# Designing a nanobody against phenol hydroxylase

Our target is phenol hydroxylase from Gammaproteobacteria.

Target sequence: MMVNSNVESDEPIKQAHFVHVTGILKNKFVEFDYSIGTPTLYVELVLPFKQFRQFCIKHDVEELTTEQQHEVELDKLKWRHGQLD

Starting nanobody, numbered sequentially like the target: QVQLVESGGGLVQTGGSLRLSCAASGRSLMAYSMGWFRQAPGKEREFVSSIRWLGGDTFYANSVKGRFTISRDNAKNTVYLQMNSLKAEDTAVYYCAARTSDDGDPTYPSSYDYWGQGTQVTVSS

The two are predicted to dock like this:
């Protein structure tokens, strides 16, 4: 156990901001899912192109990986069908 | 502030291939349109290729079309330039650049806000 390896370990953990584009509306707006820390807990947003780009820069957003997108889609199926257990 | 670091340059024989990487730190590249430029000794920096931030549209200088391919992997925060069929004329320092607005012509260096320090590519016969 390496207790002396990093003094910054006491700092708050910064959460990643995720964006996943889901559509383009009327060639003017970007539809996207936005989440902080947990990609499956997202909100659906719509912004014009320039505002969306500014939003992405302001929040230093990351794109979901293919694996994260897959996890989000699986989670949607569980929610839609009541866990599917 | 995004910091860009190019890698993958080196010495290669004509007809060979190299893949350049441009790794970003400090900020995600997701909202940035990216470009590759090159500068040979005694010449001005010239456009090589670009890729848009959204939609993935790519553009190439005529001198590299069919031989070079730009790509990006936002999950790795990295942009690539695959260079095939290399010629002596491709010898240059290659620079990665990023821009936050697509209003300007992507072939002009003045349209880019952030630049890497460059990586040397030398093509010998």

Every structure, gain and loss we discuss is a computational estimate, not a measurement.

## 1. Position 32

We begin with lysine in place of Tyr32 in the nanobody's CDR1, and the predicted effect on binding is strongly negative. The tyrosine only grazes the target's Arg53, and the mutant has no reliable placement on the target. Lysine may put positive charge too near that arginine, or the ring may be needed to support the loop. The starting design remains our reference, the best so far.

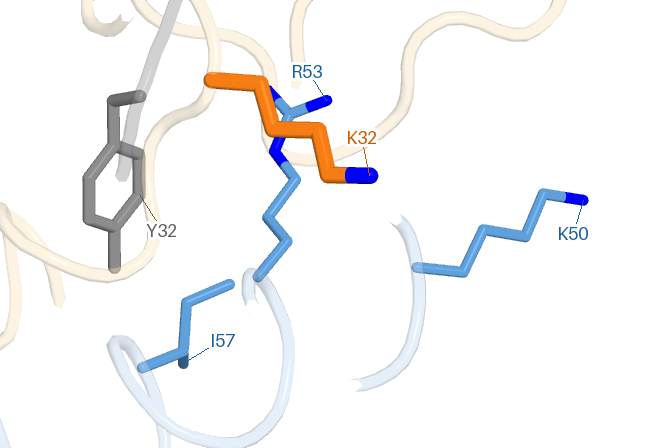
Lysine in place of Tyr32, overlaid on the reference pose near Lys50, Arg53 and Ile57, with the old side chain gray, the new one orange and target residues blue. Here and below, any dashes link polar atoms that lie close in one sampled model; the description keeps to bonds found in a majority of the models.

## 2. Positions 28 and 31

With tryptophan in place of Ser28 and isoleucine in place of Ala31, the interface is predicted to become much weaker. Both small CDR1 residues sit close against the target. Ser28 hydrogen-bonds to its Asp60 and the backbone of Val61, while Ala31 touches Ile57 and offers a backbone hydrogen bond to Arg53. Larger side chains may not fit, though we have no dependable pose to check.

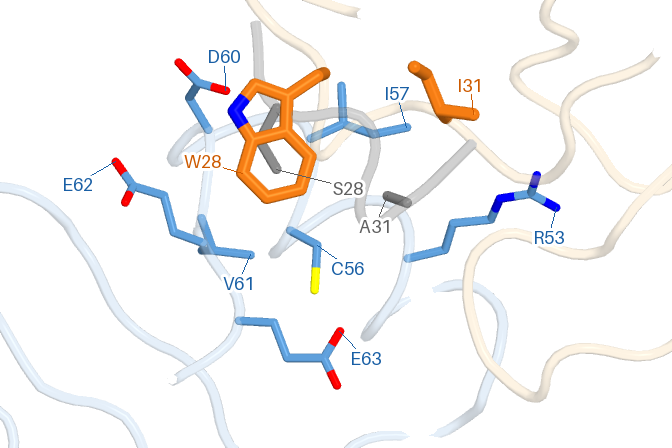
Tryptophan 28 and isoleucine 31, overlaid on the reference pose near the target's Arg53, Ile57, Asp60 and Val61.

## 3. Positions 33 and 100

Incorporating tryptophan in place of Ser33 and glycine in place of Thr100 is expected to reduce affinity sharply. Ser33, in CDR1, just reaches the target's Arg53. Thr100, in CDR3, binds that arginine through its backbone and rests against Ile57. Tryptophan could crowd the site and glycine could loosen the loop, but we cannot separate the two.

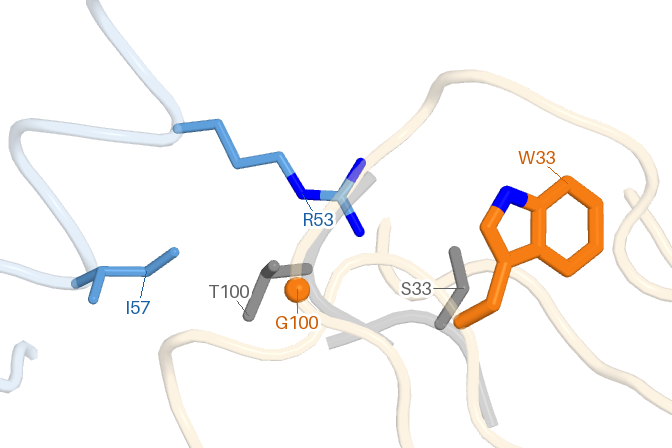
Tryptophan 33 and glycine 100, overlaid on the reference pose beside the target's Arg53 and Ile57.

## 4. Positions 28, 100 and 103

Next come valine in place of Ser28, serine in place of Thr100 and glycine in place of Asp103. Relative to the reference, they greatly weaken the predicted association. Valine lacks the hydroxyl that can reach the target's Val61 backbone, serine offers Ile57 less surface, and glycine cannot keep CDR3's salt bridge to Lys50. Any of these might matter, so we keep the reference.

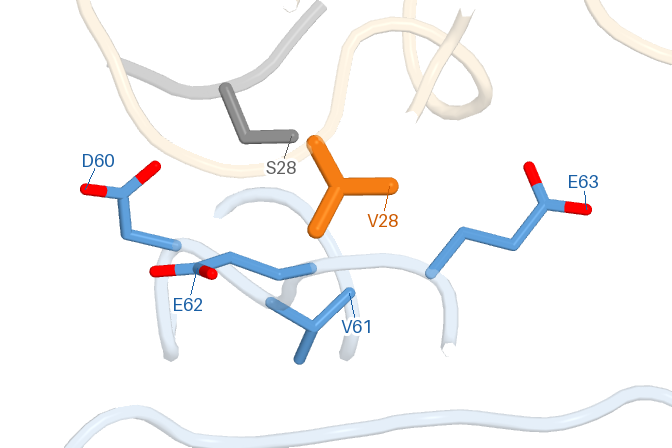
Valine in place of Ser28, overlaid on the reference pose beside target residues Asp60 to Glu63.

## 5. Position 33

For the variant with aspartate in place of Ser33, predicted binding improves. Where serine hardly meets the target's Arg53, aspartate forms a salt bridge with it. This mutation comes alone, so we can credit it, most plausibly because a short acidic side chain complements the arginine's charge. This design becomes the reference.

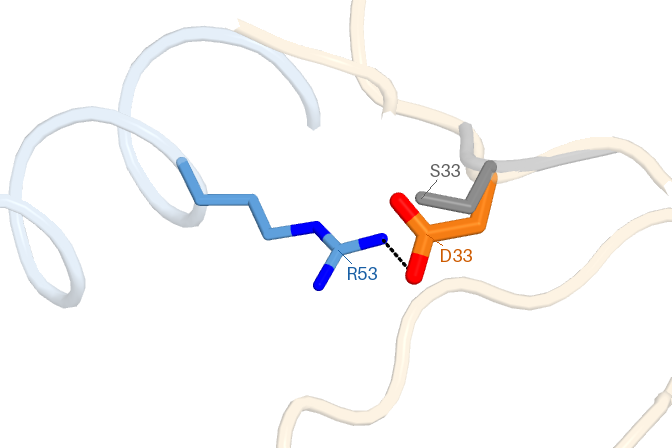
Aspartate in place of Ser33, with the target's Arg53.

## 6. Positions 28, 31 and 54

The computed verdict on asparagine in place of Ser28, leucine in place of Ala31 and tryptophan in place of Leu54 is greatly reduced binding. In the reference, Ala31 nestles against the target's Cys56 and Ile57, and Leu54 of CDR2 lies against Phe49 and Phe52. Every replacement is larger, so crowding along this helix or at Ser28's loop contact is plausible, though the binding geometry is uncertain.

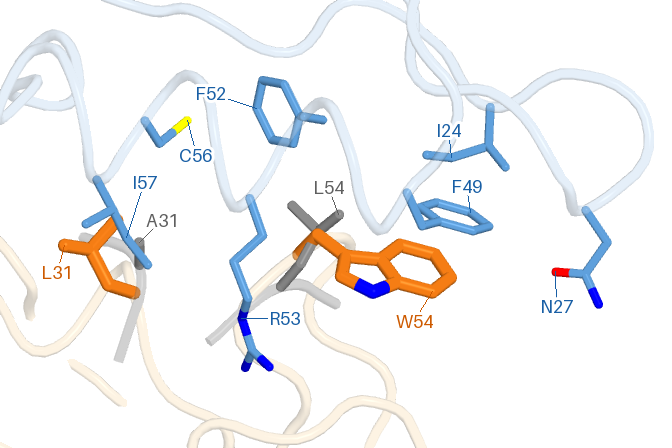
Leucine 31 and tryptophan 54, with the target's Phe49, Phe52, Cys56 and Ile57.

## 7. Positions 27, 30 and 101

Now take tyrosine in place of Arg27, tyrosine in place of Met30 and tryptophan in place of Ser101. Their predicted effect on binding is positive.

In CDR1, Tyr27 stays against the target's Asp60 but gives up the arginine's hydrogen bond to the Ile57 backbone. Tyr30 keeps methionine's contacts with Val19, Val61 and Glu63 and also reaches Cys56. Trp101, in CDR3, only brushes Arg53, as serine did. An aromatic ring filling a largely nonpolar patch at position 30 is an attractive explanation, although nothing isolates it. All three mutations enter the reference.

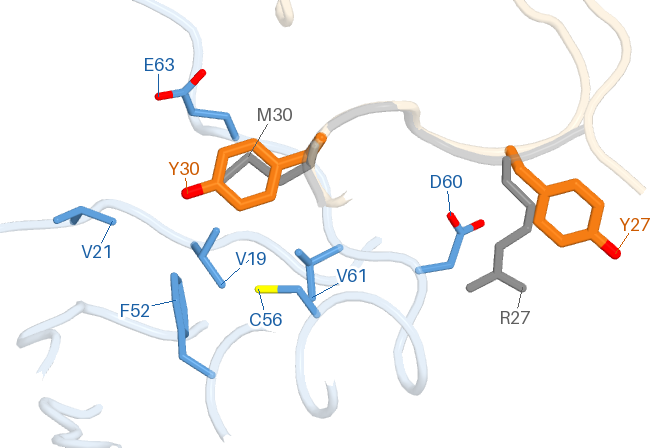
Tyrosines 27 and 30, with the target's Val19, Cys56, Asp60, Val61 and Glu63.

## 8. Positions 30 and 54

With phenylalanine in place of Tyr30 and glutamine in place of Leu54, the modelled interface becomes far weaker. Phenylalanine retains the ring that meets the target's Val19 and Val61, dropping only the hydroxyl. Glutamine brings a polar amide to Phe49 and Phe52. That looks like the harsher mismatch, but without a trustworthy pose we cannot rule out a role for the hydroxyl.

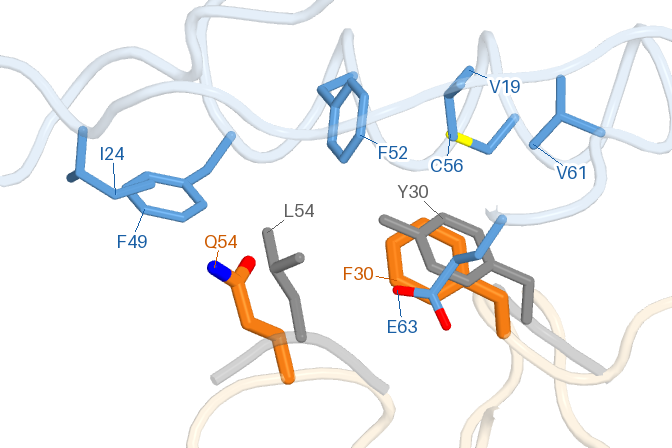
Phenylalanine 30 and glutamine 54, with the target's Val19, Phe49, Phe52 and Val61.

## 9. Positions 28 and 32

Incorporating arginine in place of Ser28 and tryptophan in place of Tyr32 is predicted to cut affinity severely. You might expect arginine to suit the target's acidic loop around Asp60. Serine, however, bonds to the backbone there at short range, which a long side chain may be unable to copy. Tryptophan also adds bulk near Arg53, so the cause stays open.

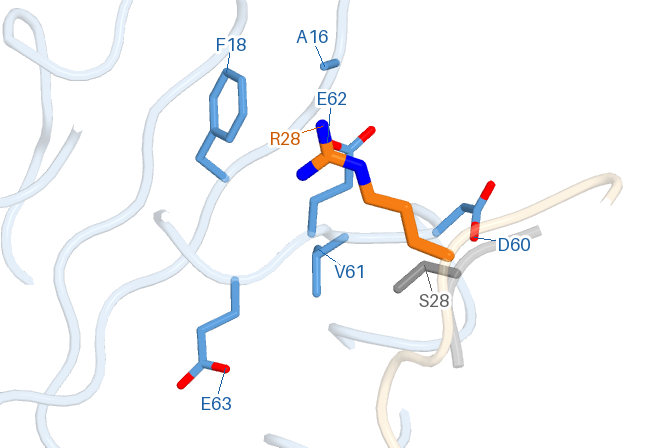
Arginine in place of Ser28, overlaid on the reference pose near the target's Asp60, Val61, Glu62 and Glu63.

## 10. Positions 27, 32 and 102

Here we have glycine in place of Tyr27, aspartate in place of Tyr32 and tyrosine in place of Asp102. Against the reference, the computed association weakens greatly. Glycine removes the side chain touching the target's Asp60, and tyrosine cannot reproduce Asp102's salt bridge from CDR3 to Arg53. An acid at 32 evidently does not compensate. Both charges have now appeared there in poorer designs, hinting that the tyrosine itself matters.

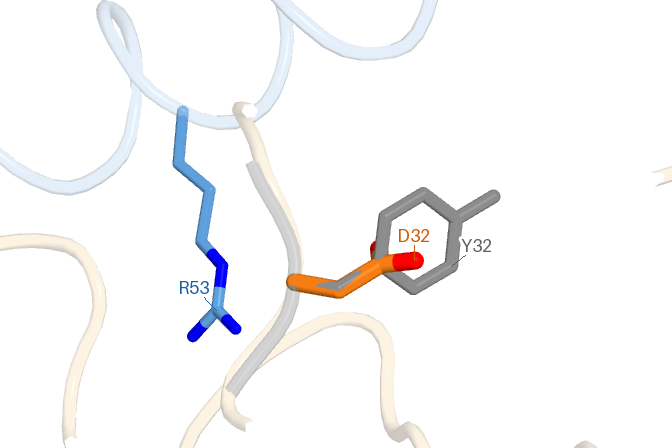
Aspartate in place of Tyr32, overlaid on the reference pose beside the target's Arg53.

## 11. Positions 53, 99 and 102

With leucine in place of Trp53, threonine in place of Arg99 and leucine in place of Asp102, binding probably deteriorates badly in the prediction. All three original residues engage the target's Arg53. Trp53 of CDR2 covers it and Phe52, Arg99 of CDR3 hydrogen-bonds to it through the backbone, and Asp102 pairs with its charge. Losing the broad ring and the acid together may undermine that arrangement.

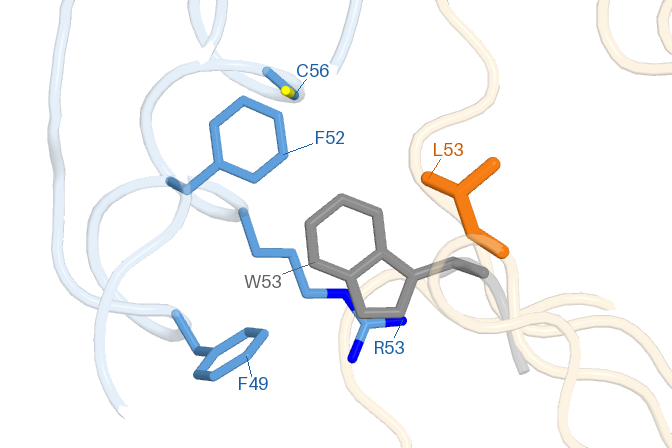
Leucine in place of Trp53, overlaid on the reference pose near the target's Phe49, Phe52, Arg53 and Cys56.

## 12. Positions 31 and 54

For leucine in place of Ala31 and proline in place of Leu54, the predicted verdict is much poorer binding. Leucine again asks for more room against the target's Cys56 and Ile57. Proline restricts the CDR2 backbone and may not reach Phe49 and Phe52 as leucine does. Either could explain why no convincing complex emerges.

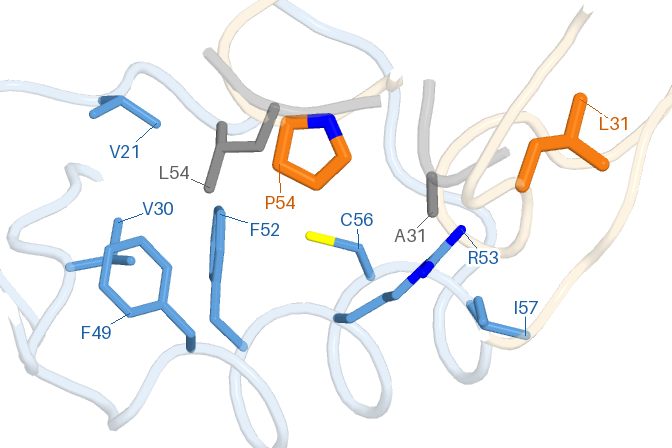
Leucine 31 and proline 54, overlaid on the reference pose near the target's Phe49, Phe52, Cys56 and Ile57.

## 13. Positions 26, 28 and 99

The computed effect of lysine in place of Gly26, threonine in place of Ser28 and tyrosine in place of Arg99 is heavily negative. Gly26, in CDR1, only skims the target's Asp60. Threonine keeps a hydroxyl for Val61 but adds a branch, and Arg99's bond to Arg53 needs only backbone. These contacts do not explain the result, and altered loop shape is just a guess.

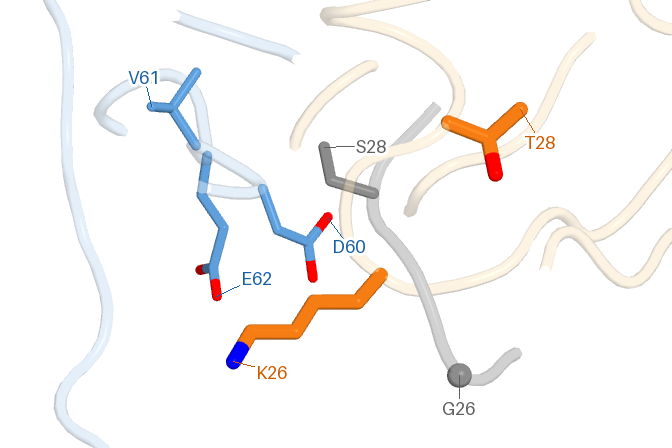
Lysine 26 and threonine 28, overlaid on the reference pose beside the target's Asp60, Val61 and Glu62.

## 14. Positions 28 and 101

With tyrosine in place of Ser28 and glutamine in place of Trp101, we predict a much weaker interface. Trp101 has little contact with the target, so suspicion falls on the large ring introduced beside its Asp60 and Val61. Every replacement of Ser28 so far accompanies a steep predicted loss, though always alongside other mutations.

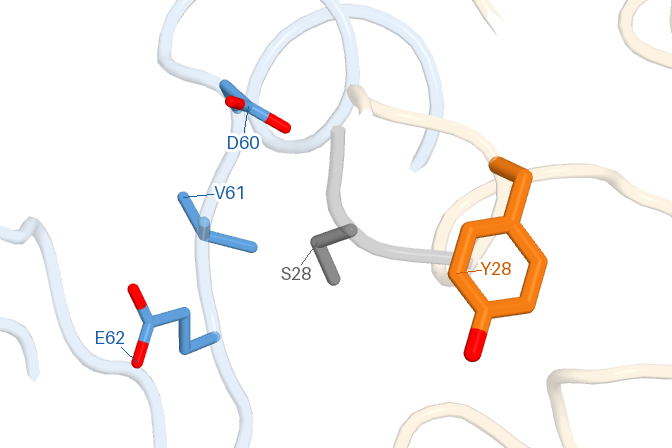
Tyrosine in place of Ser28, overlaid on the reference pose near the target's Asp60, Val61 and Glu62.

## 15. Positions 27 and 101

Incorporating arginine in place of Tyr27 and aspartate in place of Trp101 is expected to boost affinity. The returning arginine restores the hydrogen bond to the target's Ile57 backbone and lies against Ile57 and Asp60. Asp101 remains at the fringe of Arg53, where its charge may help without a salt bridge. Meanwhile, the nanobody's framework Asn74 loses its packing against Glu63. We cannot divide the credit, and both mutations pass into the reference.

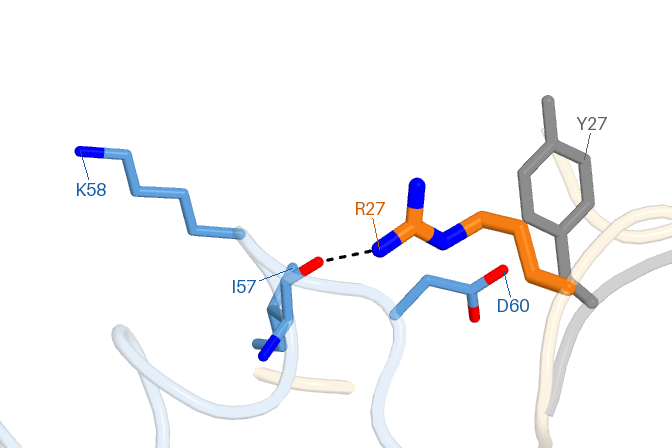
Arginine in place of Tyr27, with the target's Ile57, Lys58 and Asp60.

## 16. Positions 31, 32 and 101

Consider aspartate in place of Ala31, lysine in place of Tyr32 and phenylalanine in place of Asp101. Relative to the reference, they weaken the predicted association drastically. Aspartate would press a charge against the target's Cys56 and Ile57, while phenylalanine removes one near Arg53. Lys32 was already damaging alone in the first design and may be enough here. The reference stands.

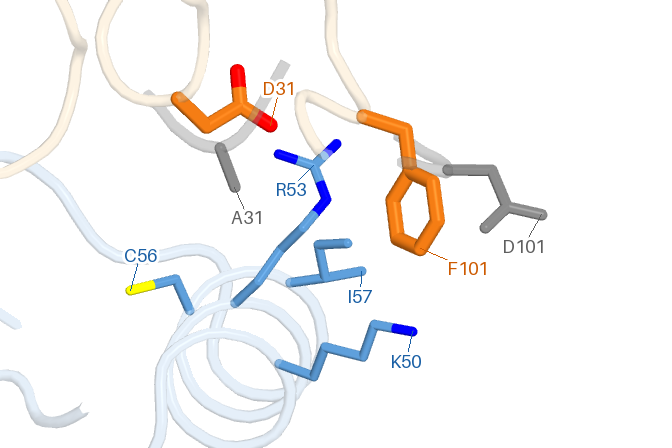
Aspartate 31 and phenylalanine 101, overlaid on the reference pose near the target's Lys50, Arg53, Cys56 and Ile57.

## What this target wants

Design 15 is the best overall. It carries tyrosine in place of Met30, aspartate in place of Ser33 and aspartate in place of Ser101. It is predicted to bind far better than the start, with moderate confidence in the modelled interface.

Final sequence: QVQLVESGGGLVQTGGSLRLSCAASGRSLYAYDMGWFRQAPGKEREFVSSIRWLGGDTFYANSVKGRFTISRDNAKNTVYLQMNSLKAEDTAVYYCAARTDDDGDPTYPSSYDYWGQGTQVTVSS

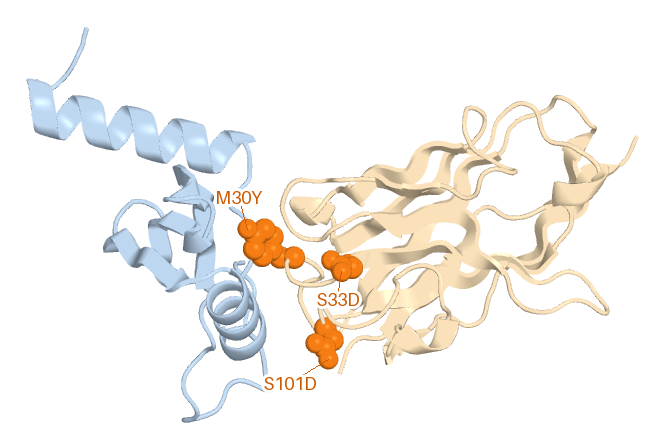
The final complex, with the target pale blue, the nanobody pale orange and side chains that differ from the start as orange spheres.

The predictions favor a binder organized around the target's Arg53. Acids at nanobody positions 33 and 102 form salt bridges with it, and the backbones of residues 31, 99 and 100 add hydrogen bonds. The nanobody's Arg52 also lies nearby, a possible repulsion that goes untested.

Around that center, the models favor nonpolar cover: Trp53 and Leu54 on the target's Phe52 and Phe49, Thr100 on Ile57, and Tyr30 across Val19, Cys56 and Val61. Arg27 and Ser28 hydrogen-bond to the target's backbone, and Asn74 to its Glu63. Position 101 seems more permissive.

The predictions argue against lysine at 32 and, less directly, against enlarging Ser28 or Ala31, replacing Tyr32 or Leu54, or removing the acid at 102. Those latter cautions come from combined mutations, so treat them as inferences. The best-supported single move is a short acid at 33, facing the target's Arg53.